The target was a DUF4376 domain-containing protein from Pseudomonas brassicae, with this sequence: MPTGYTLEVPAPGQVWKNGDWVDDVPKVLAALHREQTDAINRDCESAIMAGFWSDALGSPHFYTTQWDDQLNLLGAAMRGLEMPYPCRDEQGAKVFRPHTPEQLRQASDHLTLHKLTLLQHANTLKQQLDEALAALDLPRMKAIHWERPAQ

The starting design was a minibinder of 68 residues: MFEDLEEFAYELFSDEEMEEFANMDYVDQYEFLQDVIERKGLPGRFTLREFEAIFFIFRNIYKKYRSR

Co-folded model of the target and the binder:
């Protein structure tokens, strides 16, 4: 019984070359580039939403950064008045604590630094993805992933 | 606090640009707004705090647009 007859159909991302179906490396890399970019963006957003520490009150306090939290801190800082604002101490106690206008501005600046540090890291990783794509370097592209920058 | 900035935001993007923005994730939206501000010749027009306010205004407009 003869073996070896098959009707070869290309897998997604393959091209005909030299009598065989092989990976179209630029198309495989383009697909991976999109996947890795999306993953980096998701991980960056998760890191932004994970909160930040600030010493605006004279000692480390933790501020949450879910969507409403970011807007609330920005608004408090822009209002320019002393007010209580919720944050956690190092023991985890979440309490509304008095903030001067200067302390609110400082905490808001630390929020912005937290976000920009993470967004810059995501951009650096995506530039590395661009470089790997241009060099057709599949192993390099596979190795690029989100790791939160050391604080 | 955002009154003048909200009027600016409604004037900045076409409906097509707003639709494009609405389909982006957080990181892409942030970068897209930075690019639009730069492309329209507005660098230095806004403090960093004002840019953040504009970003949240666009996110709020996008929620209204998508819920149509």
């Amino acid at each position: 019984m003869p073996t070896g007859y098959t009707l070869e159909v290309p897998a997604p991302g393959q091209v005909w070359k030299n009598g065989d179906w092989v990976d179209d490396v630029p198309k495989v890399l383009a697909a991976l580039h999109r996947e890795q970019t999306d993953a980096i963006n998701r991980d960056c957003e998760s890191a932004i939403m994970a909160g930040f520490w600030s010493d605006a009150l004279g000692s480390p306090h933790f501020y949450t950064t879910q969507w409403d939290d970011q807007l609330n801190l920005l608004g408090a800082a822009m209002r320019g008045l002393e007010m209580p604002y919720p944050c956690r101490d190092e023991q985890g106690a979440k309490v509304f604590r008095p903030h001067t206008p200067e302390q609110l501005r400082q905490a808001s600046d630390h929020l912005t630094l937290h976000k920009l540090t993470l967004l810059q890291h995501a951009n650096t990783l995506k530039q590395q993805l661009d470089e790997a794509l241009a060099a057709l370097d599949l192993p390099r592209m596979k190795a690029i992933h989100w790791e939160r920058p050391a604080q | 606090m955002f009154e003048d900035l909200e009027e600016f935001a409604y004037e900045l993007f076409s409906d097509e640009e707003m639709e494009e923005f609405a389909n982006m994730d957080y990181v892409d939206q942030y970068e897209f707004l930075q690019d639009v501000i730069e492309r329209k010749g507005l660098p230095g027009r806004f403090t960093l705090r004002e840019f953040e306010a504009i970003f949240f205004i666009f996110r709020n407009i996008y929620k209204k647009y998508r819920s149509r």

The site lay across several target helices. On one side, the binder's third helix set Tyr26 among target Glu45, Ile48, Met49 and Trp67, with Val27 and Tyr30 against target Leu119. On the other, its fourth helix covered a hydrophobic patch formed by target Trp67, Leu71, Leu74 and Met78. Salt bridges joined binder Glu31, Arg49 and Glu52 to target Lys126, Asp109 and Lys115, respectively. Binding was never measured; every structure and outcome described here was a computed prediction.

In round 1, the replacement E52Q was predicted to decrease affinity sharply. Binder Glu52, in the fourth helix, had rested against target Leu74 and paired with target Lys115, whereas the variant could not be placed reliably. Glutamine keeps the size of glutamate without its charge, so the starting interface may have depended on that ion pair.

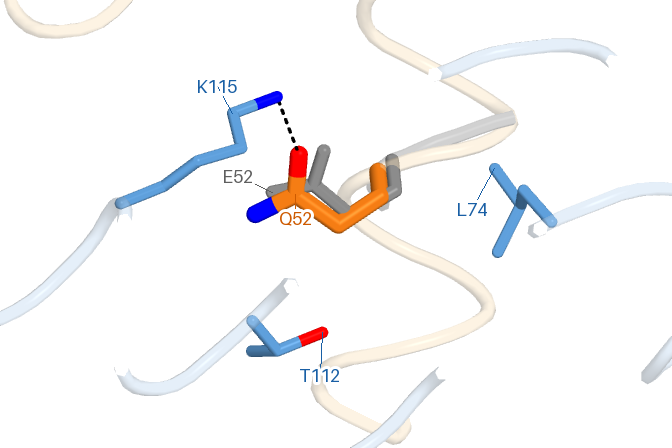
E52Q beside target Leu74, Thr112 and Lys115, with the old side chain in gray, the new one in orange and target residues in blue. The close-ups each come from a single predicted structure, whose polar contacts are dashed; the text goes by what most predictions agree on, which may be fewer bonds.

Round 2 combined Y26I, E52L and F56M, and the variant lost heavily to the parent sequence on predicted affinity. Binder Tyr26 had hydrogen-bonded to target Gln70 and Lys115, and binder Phe56 had covered target Trp67, Gln70, Leu71 and Leu74. Both rings disappeared along with the charge at position 52. No dependable complex emerged, and the three effects could not be separated.

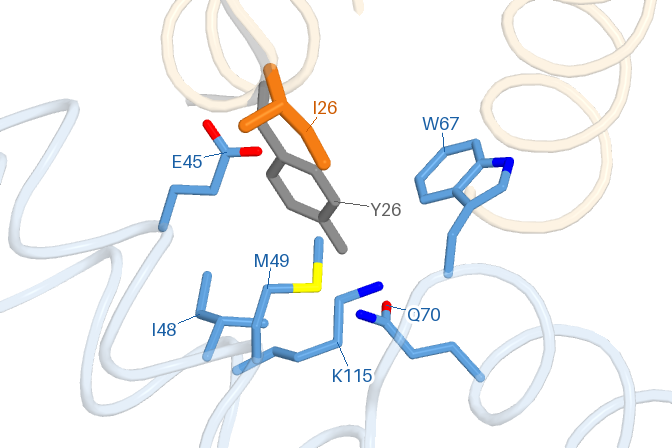
Y26I, overlaid on the earlier pose, among target Ile48, Trp67, Gln70 and Lys115.

Round 3 assessed R49N, and the computed effect was inconsequential. In the binder's fourth helix, Asn49 kept the arginine's contacts with target Leu74 and Met78 but gave up the salt bridge to target Asp109, while binder Leu48 left target Leu116. That bridge apparently added little here, and the parent sequence was retained.

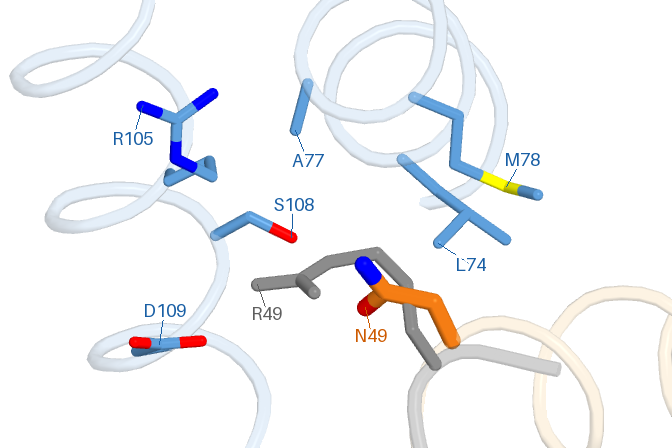
R49N near target Leu74, Met78 and Asp109.

With E52Q, R59I and N60R in round 4, the binder was predicted to hold the target far less firmly. Its Arg59 had leaned on target Trp67, while its Asn60 had no lasting partner. The new arrangement was uncertain, but E52Q alone had already produced a large loss in this parent sequence and could have been enough.

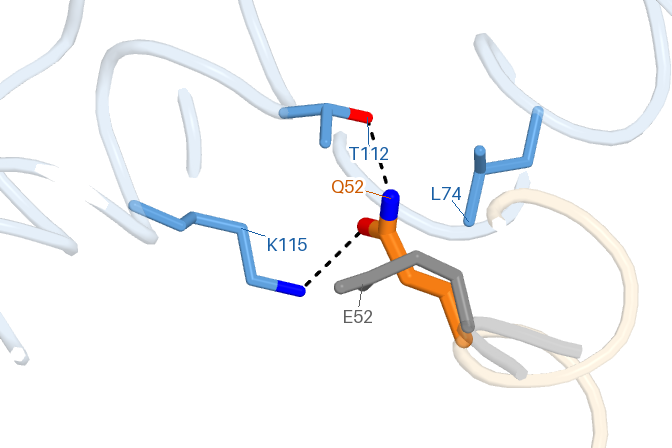
E52Q with target Leu74, Thr112 and Lys115.

Under R49H, F55I and F56Y in round 5, affinity was expected to fall steeply. Both binder phenylalanines had lain against target Trp67. Isoleucine offers less flat surface, and tyrosine would bring a hydroxyl into a largely nonpolar patch, but without a trustworthy model of the complex either explanation remained conjecture.

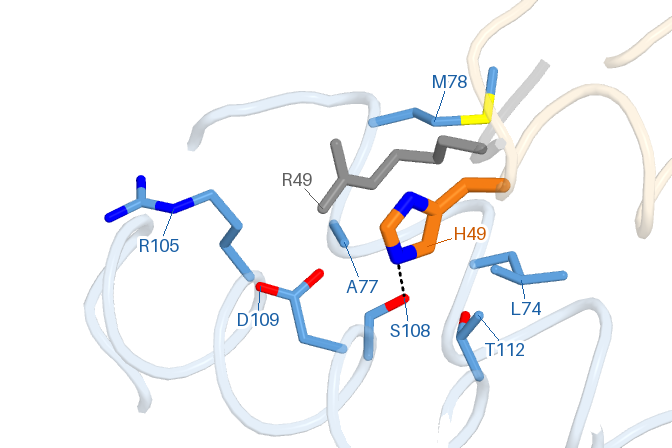
R49H near target Leu74, Met78, Arg105 and Asp109.

In round 6, the M1D, Y26F and L33V variant fell far behind the parent sequence on modelled affinity. It put a charge where binder Met1 had touched target Met78, removed the Tyr26 hydroxyl that could bond to target Gln70 and Lys115, and shortened binder Leu33, which made no steady contact across the interface. Its placement was unresolved, and any of the three could have contributed.

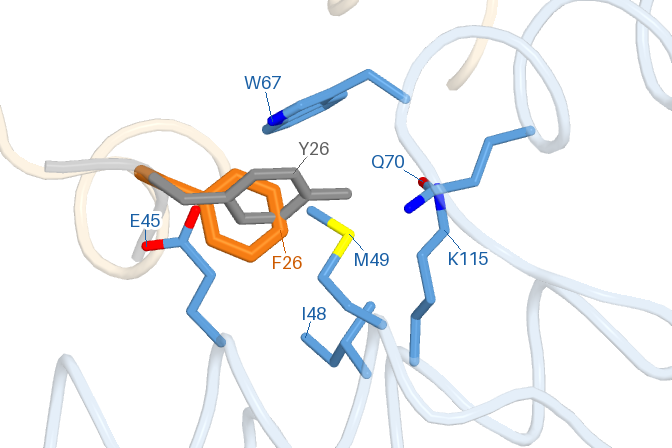
Y26F among target Glu45, Trp67, Gln70 and Lys115.

Round 7 tested Y30W, F56L and R59P, and the computed verdict was beneficial. In the binder's third helix, the broader Trp30 ring kept target Leu116 and Leu119 and also reached target Lys115. In the fourth, Leu56 gave up target Leu74 but retained Trp67, Gln70 and Leu71, adding a backbone hydrogen bond to Trp67. Binder Pro59 lay against that tryptophan as the arginine had.

Elsewhere, binder Arg49 and Glu52 gained hydrogen bonds to target Ser108 and Thr112, respectively, while binder Tyr26 lost target Lys115 and binder Leu48 lost target Leu116. The pattern suggested that the helices had settled into a better fit, although no single replacement could be credited. All three entered the parent sequence.

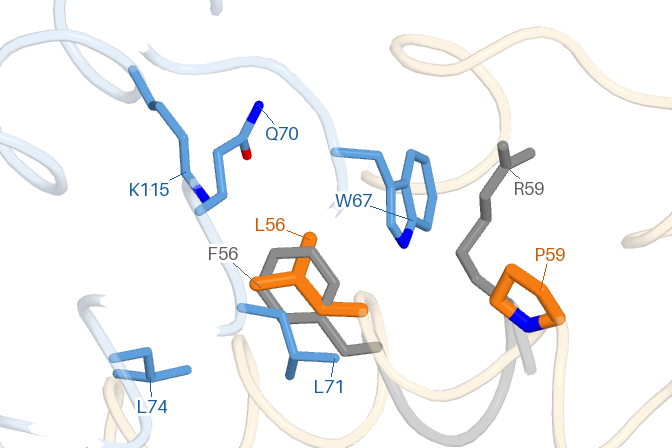
F56L and R59P beside target Trp67, Gln70, Leu71 and Leu74.

With D25G, E31K and E52K in round 8, the binder's predicted hold was much weaker. Its loop residue Asp25 had hydrogen-bonded to target Asn41, and its two glutamates had paired with target Lys126 and Lys115. No convincing complex was found, plausibly because lysines would now face lysines and glycine had no side chain to offer.

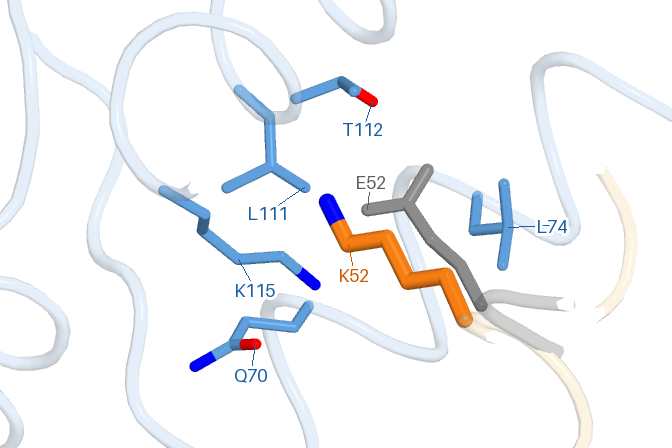
E52K, overlaid on the earlier pose, near target Leu74, Thr112 and Lys115.

In round 9, M1I, L56T and I57V were predicted to lower affinity greatly. Binder Met1 had met target Met78, binder Leu56 had fitted against target Trp67, Gln70 and Leu71, and binder Ile57 had grazed that same leucine. The variant's contacts could not be assigned, but a small polar threonine beside a shortened valine may have left the patch poorly covered.

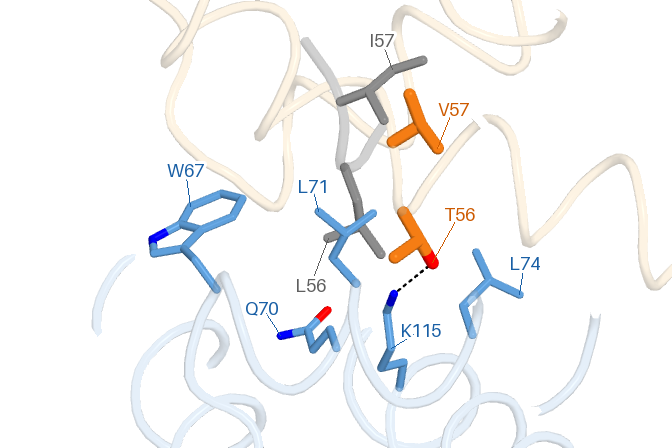
L56T and I57V near target Trp67, Gln70 and Leu71.

Against the parent sequence, the round 10 variant with D25E, E52N and A53S lost by a wide margin on computed affinity. The binder side chain facing target Asn41 grew longer, the one bonded to target Thr112 and Lys115 became shorter and neutral, and a hydroxyl appeared where binder Ala53 had brushed target Leu74 and Met78. Mismatched reach and polarity were possible causes, though no reliable structure showed them.

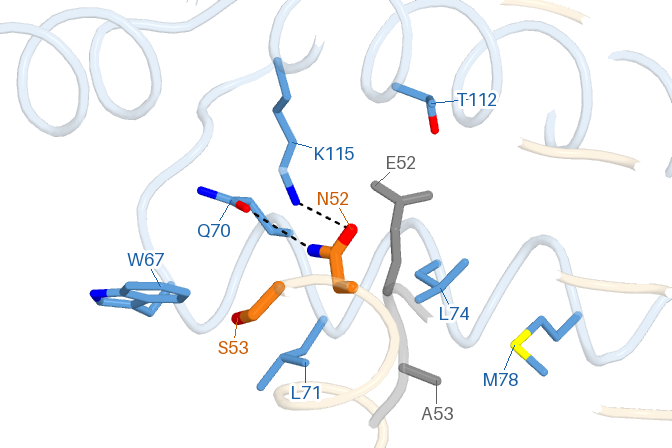
E52N and A53S near target Leu74, Met78, Thr112 and Lys115.

Round 11 examined A53I alone, and the predicted effect was beneficial. Where alanine in the binder's fourth helix had scarcely reached target Leu74 and Met78, isoleucine pressed against both and against Leu71. Binder Met1, Glu52 and Ile57 also gained contacts with target Arg79, Leu74 and Leu71, respectively. The larger side chain probably filled a hydrophobic gap, and it was carried forward.

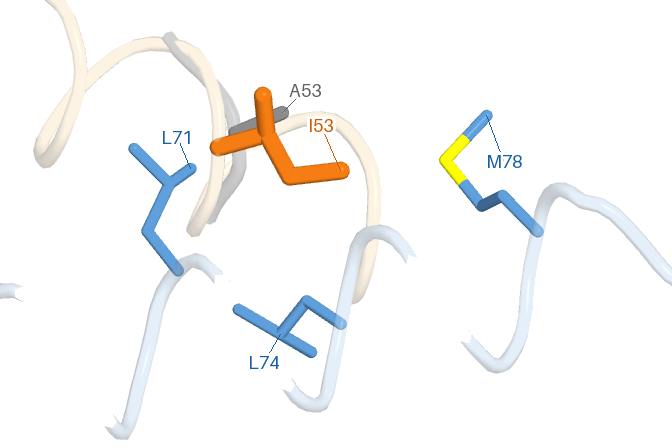
A53I with target Leu71, Leu74 and Met78.

Carrying M1D, I53L and L56F in round 12, the binder was modelled as holding the target far less firmly. Its Met1 had lain against target Gly75 and Arg79, and its Ile53 and Leu56 had shared target Leu71; the new contacts were indeterminate. Phenylalanine had been accommodated at position 56 in the starting design, so any crowding would have reflected its altered surroundings. The different branching at position 53 or the new charge could also have mattered.

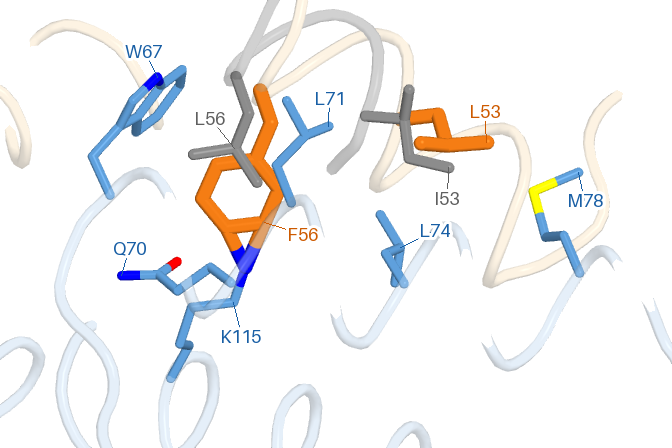
L56F and I53L near target Trp67, Leu71, Leu74 and Met78.

Given M1A, F2Y and E50D in round 13, affinity was expected to decrease. Binder Ala1 no longer reached target Gly75 or Arg79, and Tyr2, in the binder's first helix, kept target Leu71 but lost Gly75. Binder Asp50 only skimmed target Met78, as glutamate had, and binder Arg49 slipped off that methionine. Thinner coverage of this edge of the patch was a likely cause.

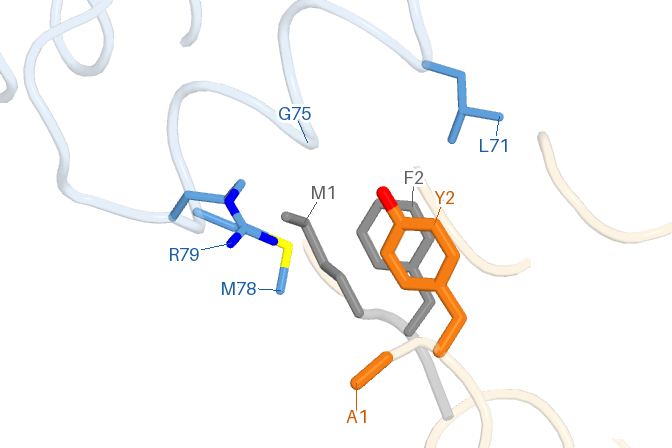
F2Y and M1A near target Leu71, Gly75, Met78 and Arg79.

In round 14, the R49L, I57L and S67N variant trailed the parent sequence on predicted affinity. Binder Leu49 preserved contact with target Leu74 and Met78 but forfeited the polar links to target Ser108 and Asp109. Binder Leu57 still met target Leu71, and binder position 67 stayed outside the interface. Since removing Arg49 had been harmless in round 3, the contacts did not clearly explain the loss.

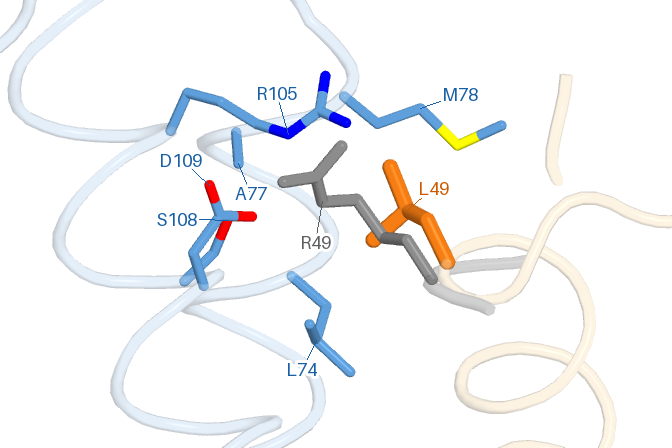
R49L beside target Leu74, Met78, Ser108 and Asp109.

Round 15 tested V27N, D28T and E52Q, and the computed verdict was strongly detrimental. In the binder's third helix, Val27 had nestled among target Asn41, Cys44 and Leu119, and binder Asp28 had bonded to target Asn41 and Lys126. The variant, which found no well-defined position, made that valine polar and removed the charges facing target Lys126 and Lys115. These costs may have added up.

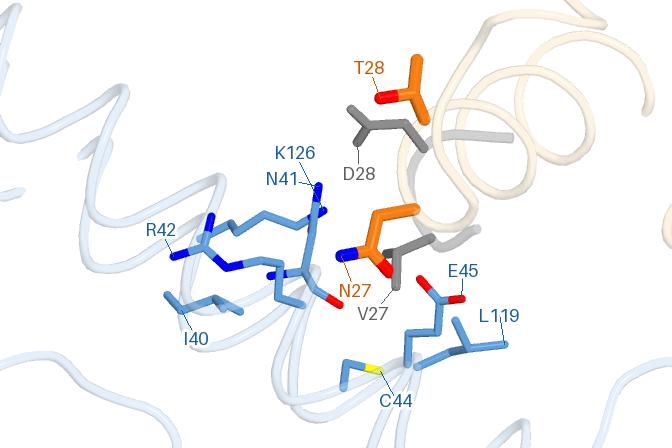
V27N and D28T, overlaid on the earlier pose, near target Asn41, Cys44, Leu119 and Lys126.

With M1S, E52Q and N60R in round 16, the binder was predicted to hold the target more firmly, and all three replacements were kept. Binder Gln52 retained target Leu74 and Thr112 and exchanged the salt bridge to target Lys115 for a hydrogen bond. Binder Ser1 left target Gly75 and Arg79 and merely grazed Met78, while binder Arg60, like the asparagine before it, had no steady partner. Binder Tyr26 gained a backbone hydrogen bond to target Glu45 and renewed contact with Lys115, although binder Phe2 and Arg49 lost target Gly75 and Met78, respectively.

The same E52Q had been very costly in round 1. The packing acquired since then may have made the charge dispensable, or the accompanying replacements may have compensated. The gain could not be assigned to glutamine itself.

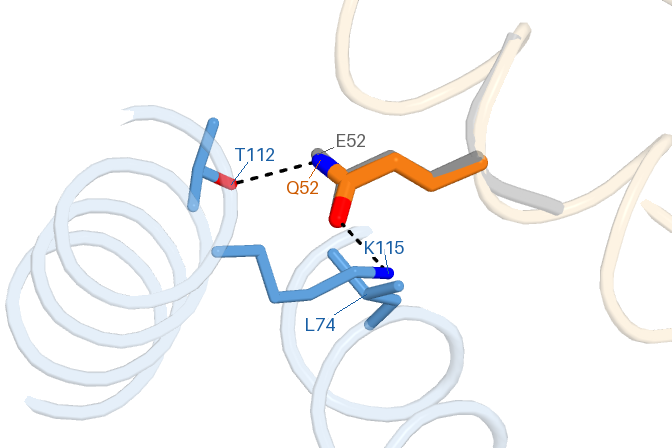
E52Q near target Leu74, Thr112 and Lys115.

Under D4E, E11N and R49L in round 17, affinity was expected to stay about the same, and the parent sequence stood. Binder positions 4 and 11, in the first helix, made no lasting target contact before or after. Binder Leu49 kept target Leu74 and gained Met78, losing the bonds to target Ser108 and Asp109 but also the closeness of like charges at target Arg105, effects that may have cancelled. Binder Phe2 shifted from target Leu71 to Met78, and binder Tyr26 eased away from target Lys115.

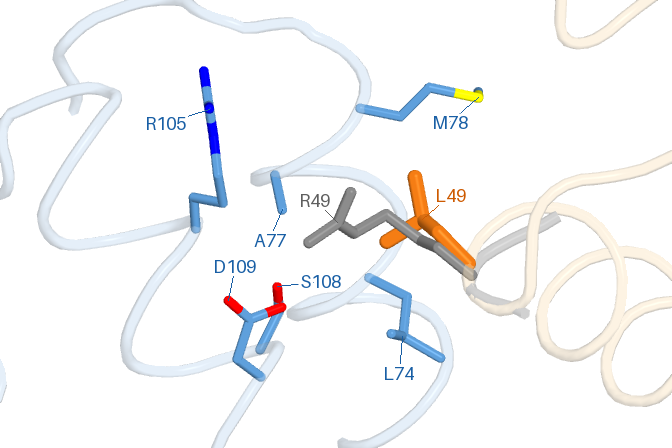
R49L near target Leu74, Met78, Arg105 and Asp109.

The best design was that of round 16, which carried M1S, Y30W, E52Q, A53I, F56L, R59P and N60R and formed a confidently modelled interface. It was predicted to bind far better than the starting design, and had this sequence: SFEDLEEFAYELFSDEEMEEFANMDYVDQWEFLQDVIERKGLPGRFTLREFQIIFLIFPRIYKKYRSR

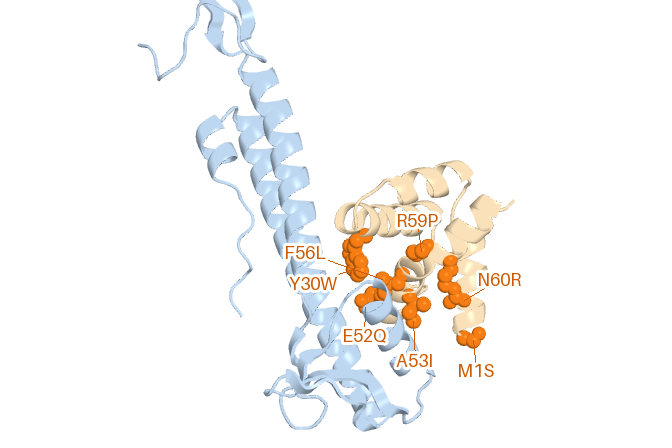
The final complex, with the target in pale blue, the binder in pale orange and side chains that differ from the start as orange spheres.

Overall, the predictions favored close hydrophobic coverage of target Trp67, Leu71, Leu74 and Met78 by binder Ile53, Phe55, Leu56, Ile57 and Pro59. Only the larger, branched side chain at position 53 was shown to help on its own. On the third helix, the favored design kept an aromatic, hydrogen-bonding Tyr26 and a nonpolar Val27, and laid a broad Trp30 over target Lys115, Leu116 and Leu119. Acidic binder residues at 25, 28 and 31 served target Asn41 and Lys126.

Binder position 52 appeared to need a polar side chain long enough to reach target Thr112 and Lys115, either glutamate or, in a suitable background, glutamine. Position 49 was more permissive despite its salt bridge. The predictions disfavored combinations that set lysines opposite the target's lysines, stripped the hydroxyl from Tyr26, or put polar groups at binder positions 27, 53 or 56, although each of these was tested only alongside other replacements.